The target is the bacterial large ribosomal subunit protein uL24: MGLSIKKEDTVVIITGSDAGKKGRVVRVIPKKASAIVENTNMITKHMKPNKQYSQGGRIEKEAPIDLSKLMLVCPRCSKPTRIGNQVLEGGKKTRLCKKCKEVID

The starting binder is a nanobody, numbered sequentially along its chain: QVQLVESGGGLVQAGGSLRLSCAASGIKIVFSEMAWYRQDPGKQRALVARINILDITTYDDSVKGRFTISRDNAKNTVHLQMNSLKPEDTAVYYCNADNFIRDREYWGQGTQVTVSS

Computed backbone of the complex, before any changes:
């Protein structure tokens, strides 16, 4: 998975039924090559009554979205971009916006 | 085939208003940074207003407070509401799309705006 889309990135969905929607990455699920993106890919989940939620009911939740369907919106230039990698002094890798050529921390 | 078609230009008296429209086909504007440029006689095209994919807008100082760019992703159109028009606003106005899926920039044919004294 390397240096790619991370928590708190702004992303746009480029394909599928949610194409064009934008949101903040809530978390990345590396083993599934997917992410939870705020207010996107909504599903209805039935919650059974339990000690914490005695009434149960229907709840809307974000389902995981494949990372391949996402594109980073660069925080520097605000353009959707492919992510490059740059090796800094000392061997540390960082993300590079291929549009504006700025480092994305 | 990608097309951007401007409309809404014309002759108007100073102090008046016009609403320019740009209908896009062949691309989805939700995946584009959209802009209006204008070209004064004998000059290069200059940015008037821009709206990025996050709906953040930028305006040239000369039109700030008078012009408003907006988009309707469902209708695939972008608009420029032009209020308090001045003779200095006389120009050909061009719709511009920088589409990140196609990785290409597109231009319309332009629409003439003429503001008389």

All structures and effects on binding described here are computational predictions, not measurements.

## Variant 1

Q: Binder F31 rests on target I14, A19 and G20, L54 on target K22 and V73, and F100 on target V12, I14, M71 and P80. What does F31L+L54I+F100N do?

A: It is predicted to be harmful, and no reliable complex emerges. Removing two aromatic rings probably leaves a largely nonpolar patch poorly covered. The starting design stays.

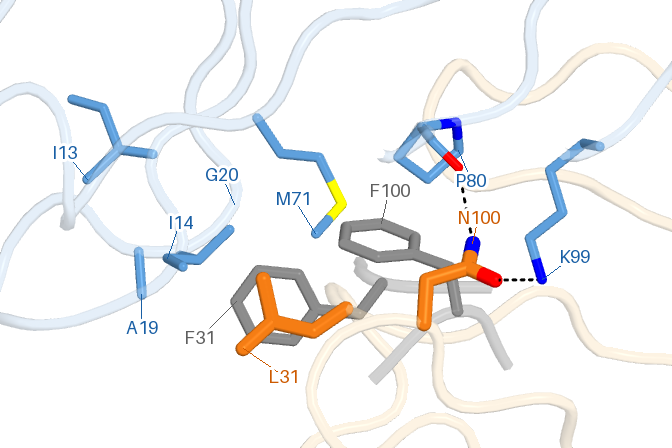
F100N and F31L near target I14, A19, G20 and M71, with old side chains gray, new ones orange and target residues blue. Only one of the repeated predictions is pictured each time, with dashes for its possible hydrogen bonds; some don't hold up in repeat predictions, and the text doesn't count them.

## Variant 2

Q: What if F100G alone removes the CDR3 ring that covers target V12, I14, M71 and P80?

A: This is predicted to be helpful and becomes the best design so far. The G100 backbone hydrogen-bonds to target K99, and binder F31 takes over from I53 in touching target V12. Glycine may let the loop settle differently.

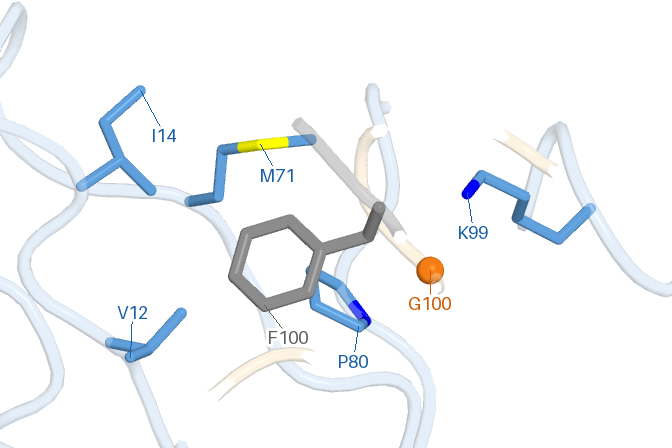
F100G with target V12, I14, M71, P80 and K99.

## Variant 3

Q: Binder F31 now covers target V12, I14, A19 and G20, I101 meets target P80, and D103 grazes target K99. How does F31L+I101P+D103W fare?

A: The prediction is that it is very harmful, with no dependable binding mode. Shrinking a CDR1 contact while stiffening CDR3 may disturb the fit. The F100G design stays.

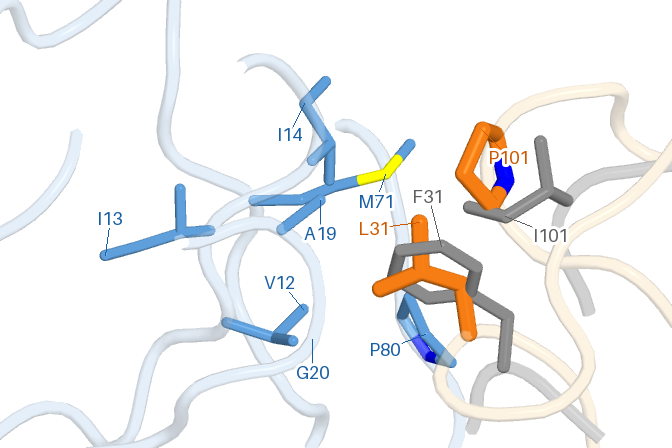
F31L and I101P with target V12, I14, A19 and P80.

## Variant 4

Q: Binder L54 lies against target K22 and V73, I101 against target P80, and D103 near target K99. What comes of L54F+I101P+D103W?

A: This too is predicted to be very harmful and is dropped. The binder cannot be placed with confidence. I101P+D103W is shared with variant 3, but neither mutation is tested alone.

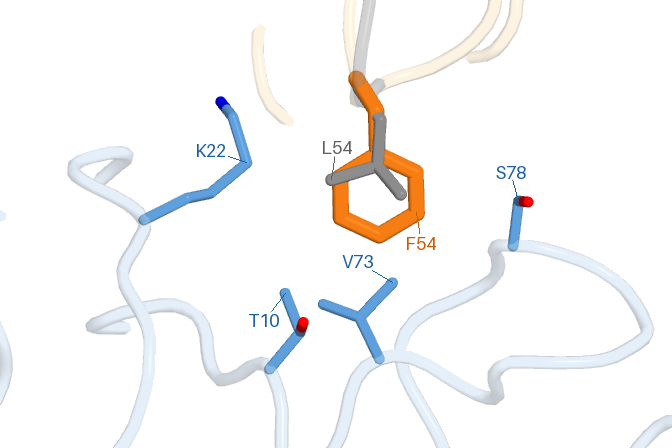
L54F, laid onto the earlier design's pose, with target K22, V73 and S78.

## Variant 5

Q: In F31L+R102M+D103W, binder F31 covers target V12, I14, A19 and G20, R102 has no steady partner, and D103 brushes target K99. What happens?

A: A very harmful effect is predicted, and the placement becomes uncertain. Proline at binder position 101 is therefore not needed for such a loss. The variant is discarded.

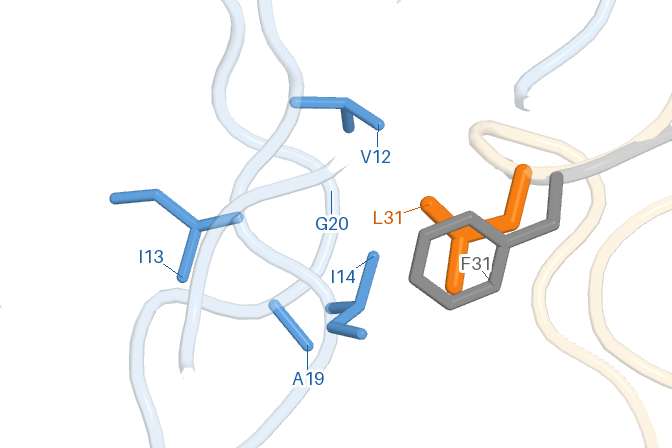
F31L with target V12, I14, A19 and G20.

## Variant 6

Q: Binder K28 has no lasting contact, F31 lies on the patch around target I14, and D98 forms a salt bridge with target K79. What does K28P+F31L+D98M do?

A: It is predicted to be very harmful, leaving no trustworthy complex. Methionine cannot pair with a lysine's charge, which may contribute. The F100G design remains.

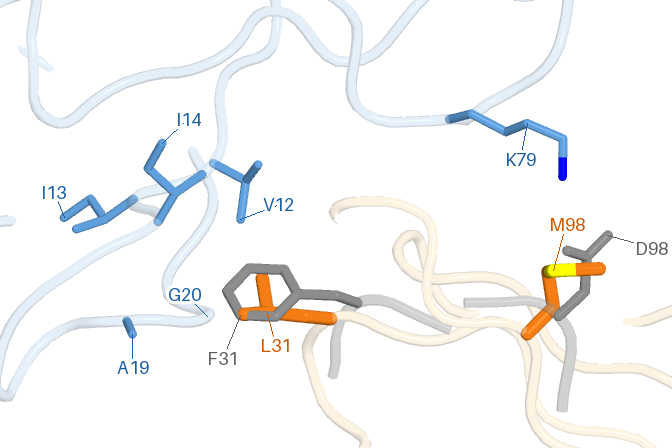
F31L and D98M with target I14, A19, G20 and K79.

## Variant 7

Q: Binder L54 touches target K22 and V73, D98 pairs with target K79, and D103 skims target K99. How does L54V+D98E+D103S compare?

A: The set is predicted to be very harmful and is not kept. No clear binding mode appears. Glutamate preserves the charge at 98, so valine's shorter reach or the lost acid at 103 may matter more.

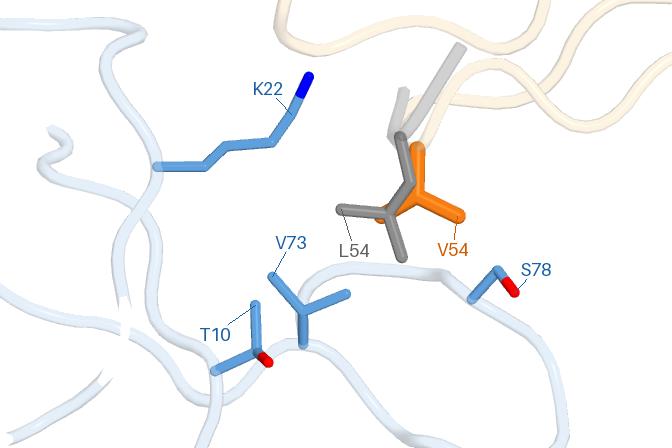
L54V with target T10, K22, V73 and S78.

## Variant 8

Q: Binder N52 lightly touches target S78, I101 rests on target P80, and D103 just reaches target K99. What follows from N52Q+I101M+D103Q?

A: Although chemically mild, the mutations are predicted to be very harmful together, and the complex is unresolved. The few contacts at stake do not explain this. The F100G design stays.

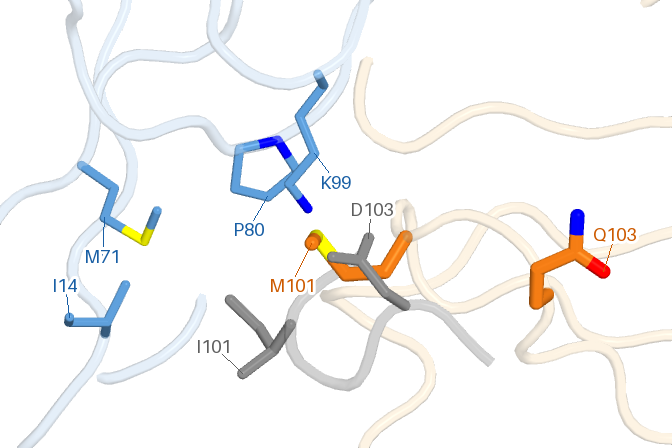
I101M and D103Q, laid onto the earlier design's pose, with target I14, M71, P80 and K99.

## Variant 9

Q: Binder I56 has no steady partner, D98 pairs with target K79, and the G100 backbone bonds to target K99. What does I56T+D98E+G100F do?

A: It is predicted to be helpful, and all three mutations carry forward. E98 keeps the salt bridge, T56 stays off the target, and binder I53 loses target V73. The restored F100 now lies against target K79, P80 and K99, a different site from before. Lysine's hydrocarbon stem can support a ring, which may explain the gain.

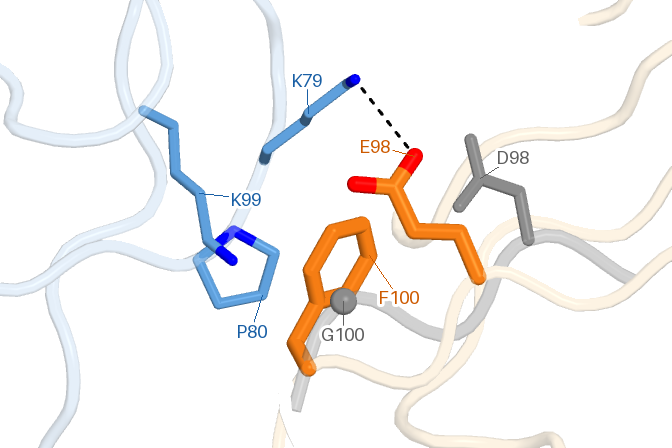
G100F and D98E with target K79, P80 and K99.

## Variant 10

Q: Binder F31 covers the patch around target I14, and E33 grazes target K79. I53 touches target V12, K22 and P80, with a backbone hydrogen bond to K22. What about F31Y+E33T+I53W?

A: This is predicted to be very harmful, with no credible placement. Tryptophan may crowd the backbone bond, while threonine removes an acid near a lysine. Variant 9 stays.

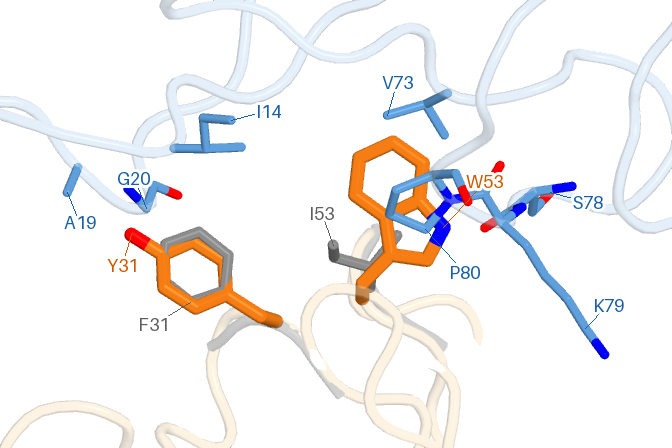
I53W and F31Y, laid onto the earlier design's pose, with target I14, A19, V73 and P80.

## Variant 11

Q: Binder F31 covers target V12, I14, A19 and G20, L54 meets target K22 and V73, and D103 now pairs with target K99. How does F31L+L54F+D103W fare?

A: The combination is predicted to be helpful and becomes the best design so far. L31 keeps only target I14, but F54 adds target S78, and W103 spreads over target T81, R82, K98 and K99. Binder E33 also forms a salt bridge with target K79.

The new rings probably bury enough surface to offset the smaller L31. Each mutation appeared earlier in losing variants, so their value seems to depend on the surrounding sequence.

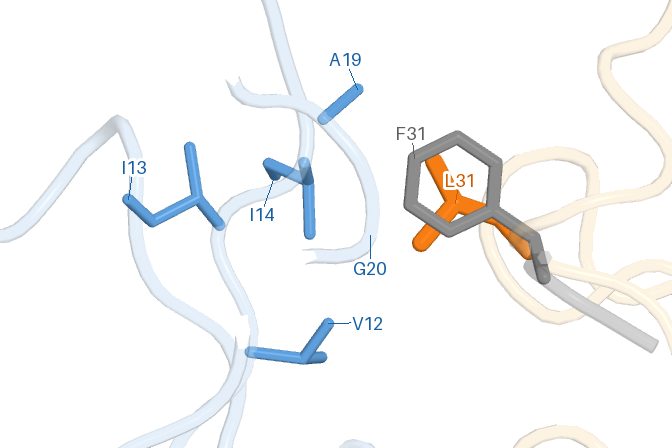
F31L with target V12, I14, A19 and G20.

## Variant 12

Q: Binder F54 lies on target K22, V73 and S78, E98 pairs with target K79 and K99, and W103 covers target T81, R82, K98 and K99. What does F54Y+E98Q+W103F do?

A: Prediction marks it as very harmful, and no firm complex forms. Glutamine gives up the charge between the lysines and phenylalanine offers less surface than tryptophan, either of which could matter. Variant 11 stays.

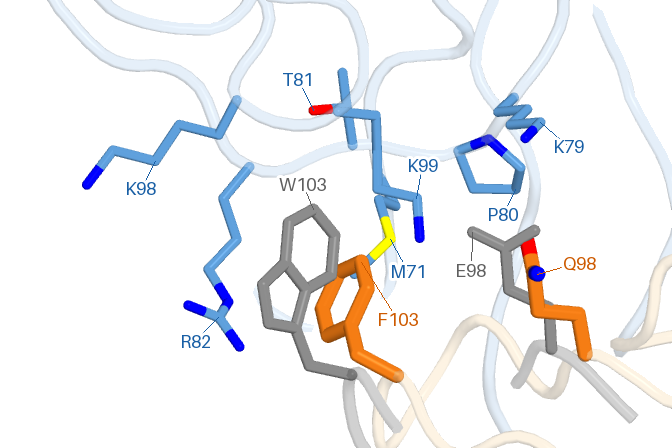
W103F and E98Q with target K79, T81, R82, K98 and K99.

## Variant 13

Q: Binder V30 touches target G20, L31 target I14, and F54 target K22, V73 and S78. What is the effect of V30G+L31D+F54L?

A: It is predicted to be very harmful and is set aside. The binder's position is uncertain, plausibly because two contacts shrink and a charge lands beside nonpolar target I14.

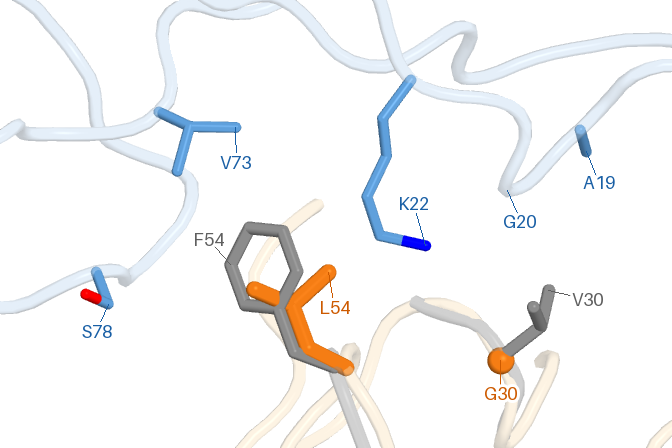
F54L and V30G, laid onto the earlier design's pose, with target G20, K22, V73 and S78.

## Variant 14

Q: Binder F100 now rests on target K79, P80 and K99. What does F100G alone do here?

A: This time it is predicted to be very harmful, giving no reliable complex. Unlike in variant 2, the ring sits among the lysines, and nothing appears to compensate for its removal. Variant 11 stays.

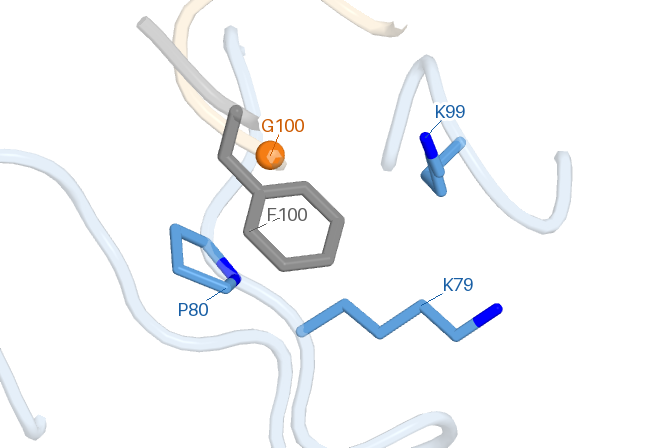
F100G with target K79, P80 and K99.

## Variant 15

Q: Binder E98 pairs with target K79 and K99, F100 lies on those lysines and P80, and I101 touches target I14. What comes of E98D+F100G+I101P?

A: Together they are predicted to be helpful, and all carry forward. D98 keeps both salt bridges and also nestles against target K79. G100 only skims target M71 and P80, P101 covers target I14 and M71, and binder I53 regains target V73.

Compared with variant 14, E98D+I101P rescues the glycine. Proline may fix the loop's shape while the shorter acid draws it closer, though their roles are not separated.

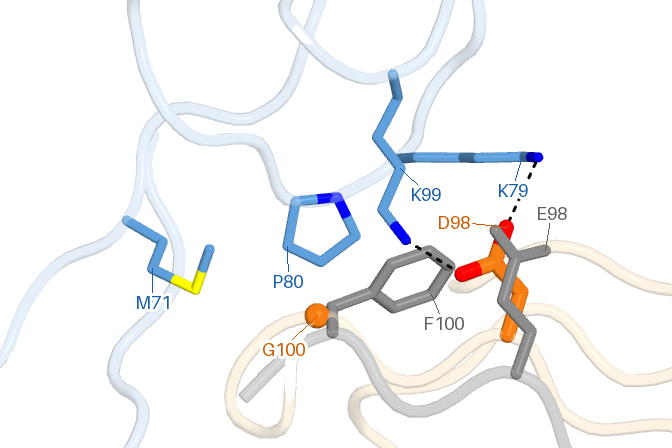
E98D and F100G with target M71, K79, P80 and K99.

## Variant 16

Q: Binder F54 meets target K22, V73 and S78, P101 target I14 and M71, and W103 target T81, R82, K98 and K99. How does F54L+P101I+W103D compare?

A: Restoring these starting residues is predicted to be very harmful, and the binding mode becomes unclear. The rings probably support the interface as a group. Variant 15 stays.

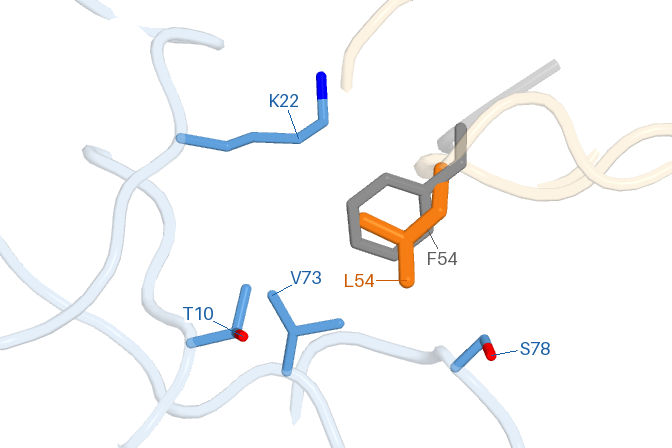
F54L with target T10, K22, V73 and S78.

## Variant 17

Q: Binder N52 brushes target S78, F54 lies on target K22, V73 and S78, and D98 pairs with target K79 and K99. What does N52R+F54R+D98F do?

A: The predicted effect is very harmful, with no convincing complex, so the variant is dropped. Adding arginines and removing an acid likely creates repulsion from this lysine-rich surface.

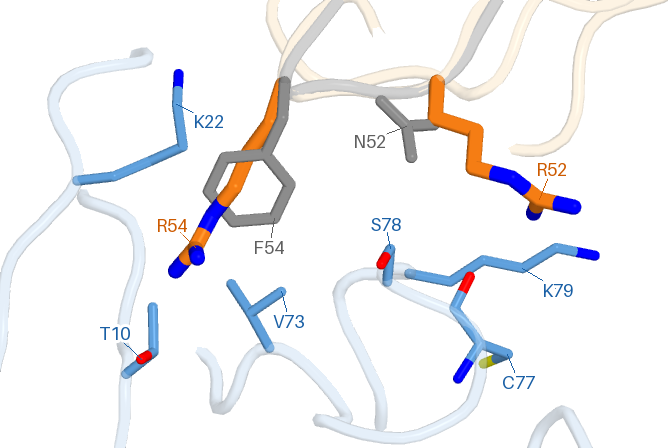
F54R and N52R, laid onto the earlier design's pose, with target K22, V73, S78 and K79.

## Variant 18

Q: Binder L31 touches target V12 and I14, E33 pairs with target K79, and G100 skims target M71 and P80. What about L31V+E33D+G100S?

A: It is predicted to be very harmful, although a complex still forms. V31 trades target V12 for A19, and D33 hardly reaches target K79. S100 rests on target M71 and P80 and hydrogen-bonds to the P80 backbone.

Binder V30 gains target A19, but I53 loses target V73, F54 loses target S78, and D98 fits less snugly against target K79. The new contacts apparently cannot repay these losses and the missing salt bridge. Variant 15 stays.

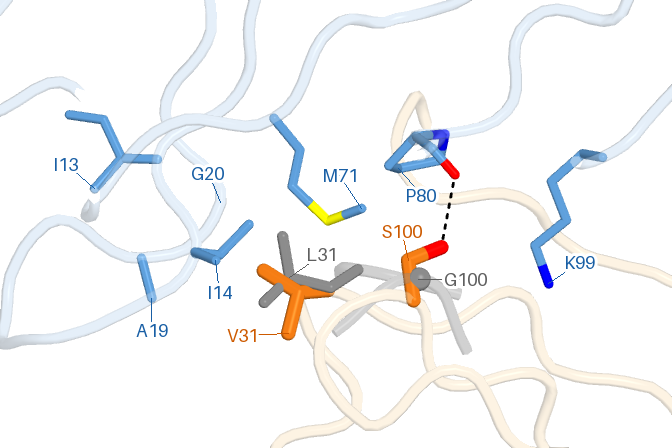
L31V and G100S with target I14, A19, M71 and P80.

## Variant 19

Q: Binder V30 touches target G20, F54 target K22, V73 and S78, and R104 just reaches target K99. How does V30N+F54L+R104Y fare?

A: It is predicted to be very harmful and is not kept. No dependable complex results. Every replacement of F54 has lost, suggesting that this ring matters, though other mutations always came along.

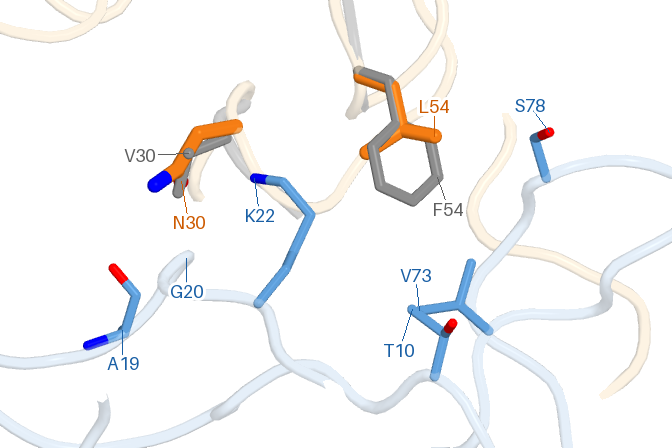
F54L and V30N, laid onto the earlier design's pose, with target G20, K22, V73 and S78.

## What the predictions favor

The best design overall is variant 15, which carries F31L+L54F+I56T+F100G+I101P+D103W and is predicted to bind far better than the start: QVQLVESGGGLVQAGGSLRLSCAASGIKIVLSEMAWYRQDPGKQRALVARINIFDTTTYDDSVKGRFTISRDNAKNTVHLQMNSLKPEDTAVYYCNADNGPRWREYWGQGTQVTVSS

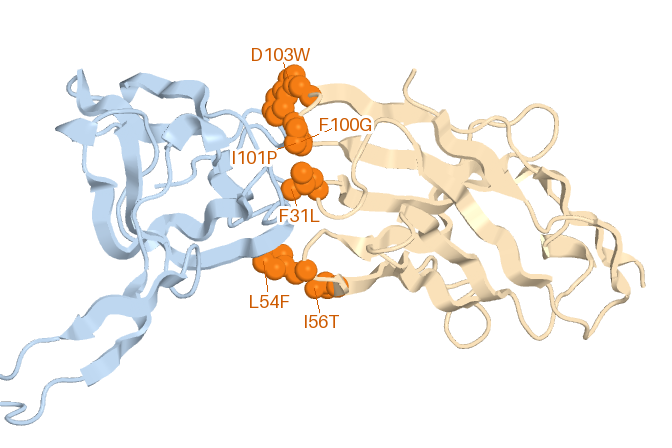
The final complex, with the target pale blue, the binder pale orange and side chains that differ from the start as orange spheres.

The predictions favor nonpolar cover for target V12, I14, G20 and M71, supplied by binder V30, L31 and P101. In CDR2, they favor I53, with its backbone bond to target K22, and phenylalanine at 54 against target K22, V73 and S78.

The target's basic residues take both acids and rings. Binder E33 pairs with K79, an acid at 98 with K79 and K99, and W103 lies across T81, R82, K98 and K99. Binder position 100 depends on its neighbors: with W103 present, phenylalanine suits E98 and I101, while glycine suits D98 and P101.

The predictions disfavor combinations that neutralize position 98, shorten E33, add positive charge to CDR2, put polar residues at 30 or 31, or replace F54 or W103. Most of this evidence comes from grouped mutations, so these preferences are best applied together.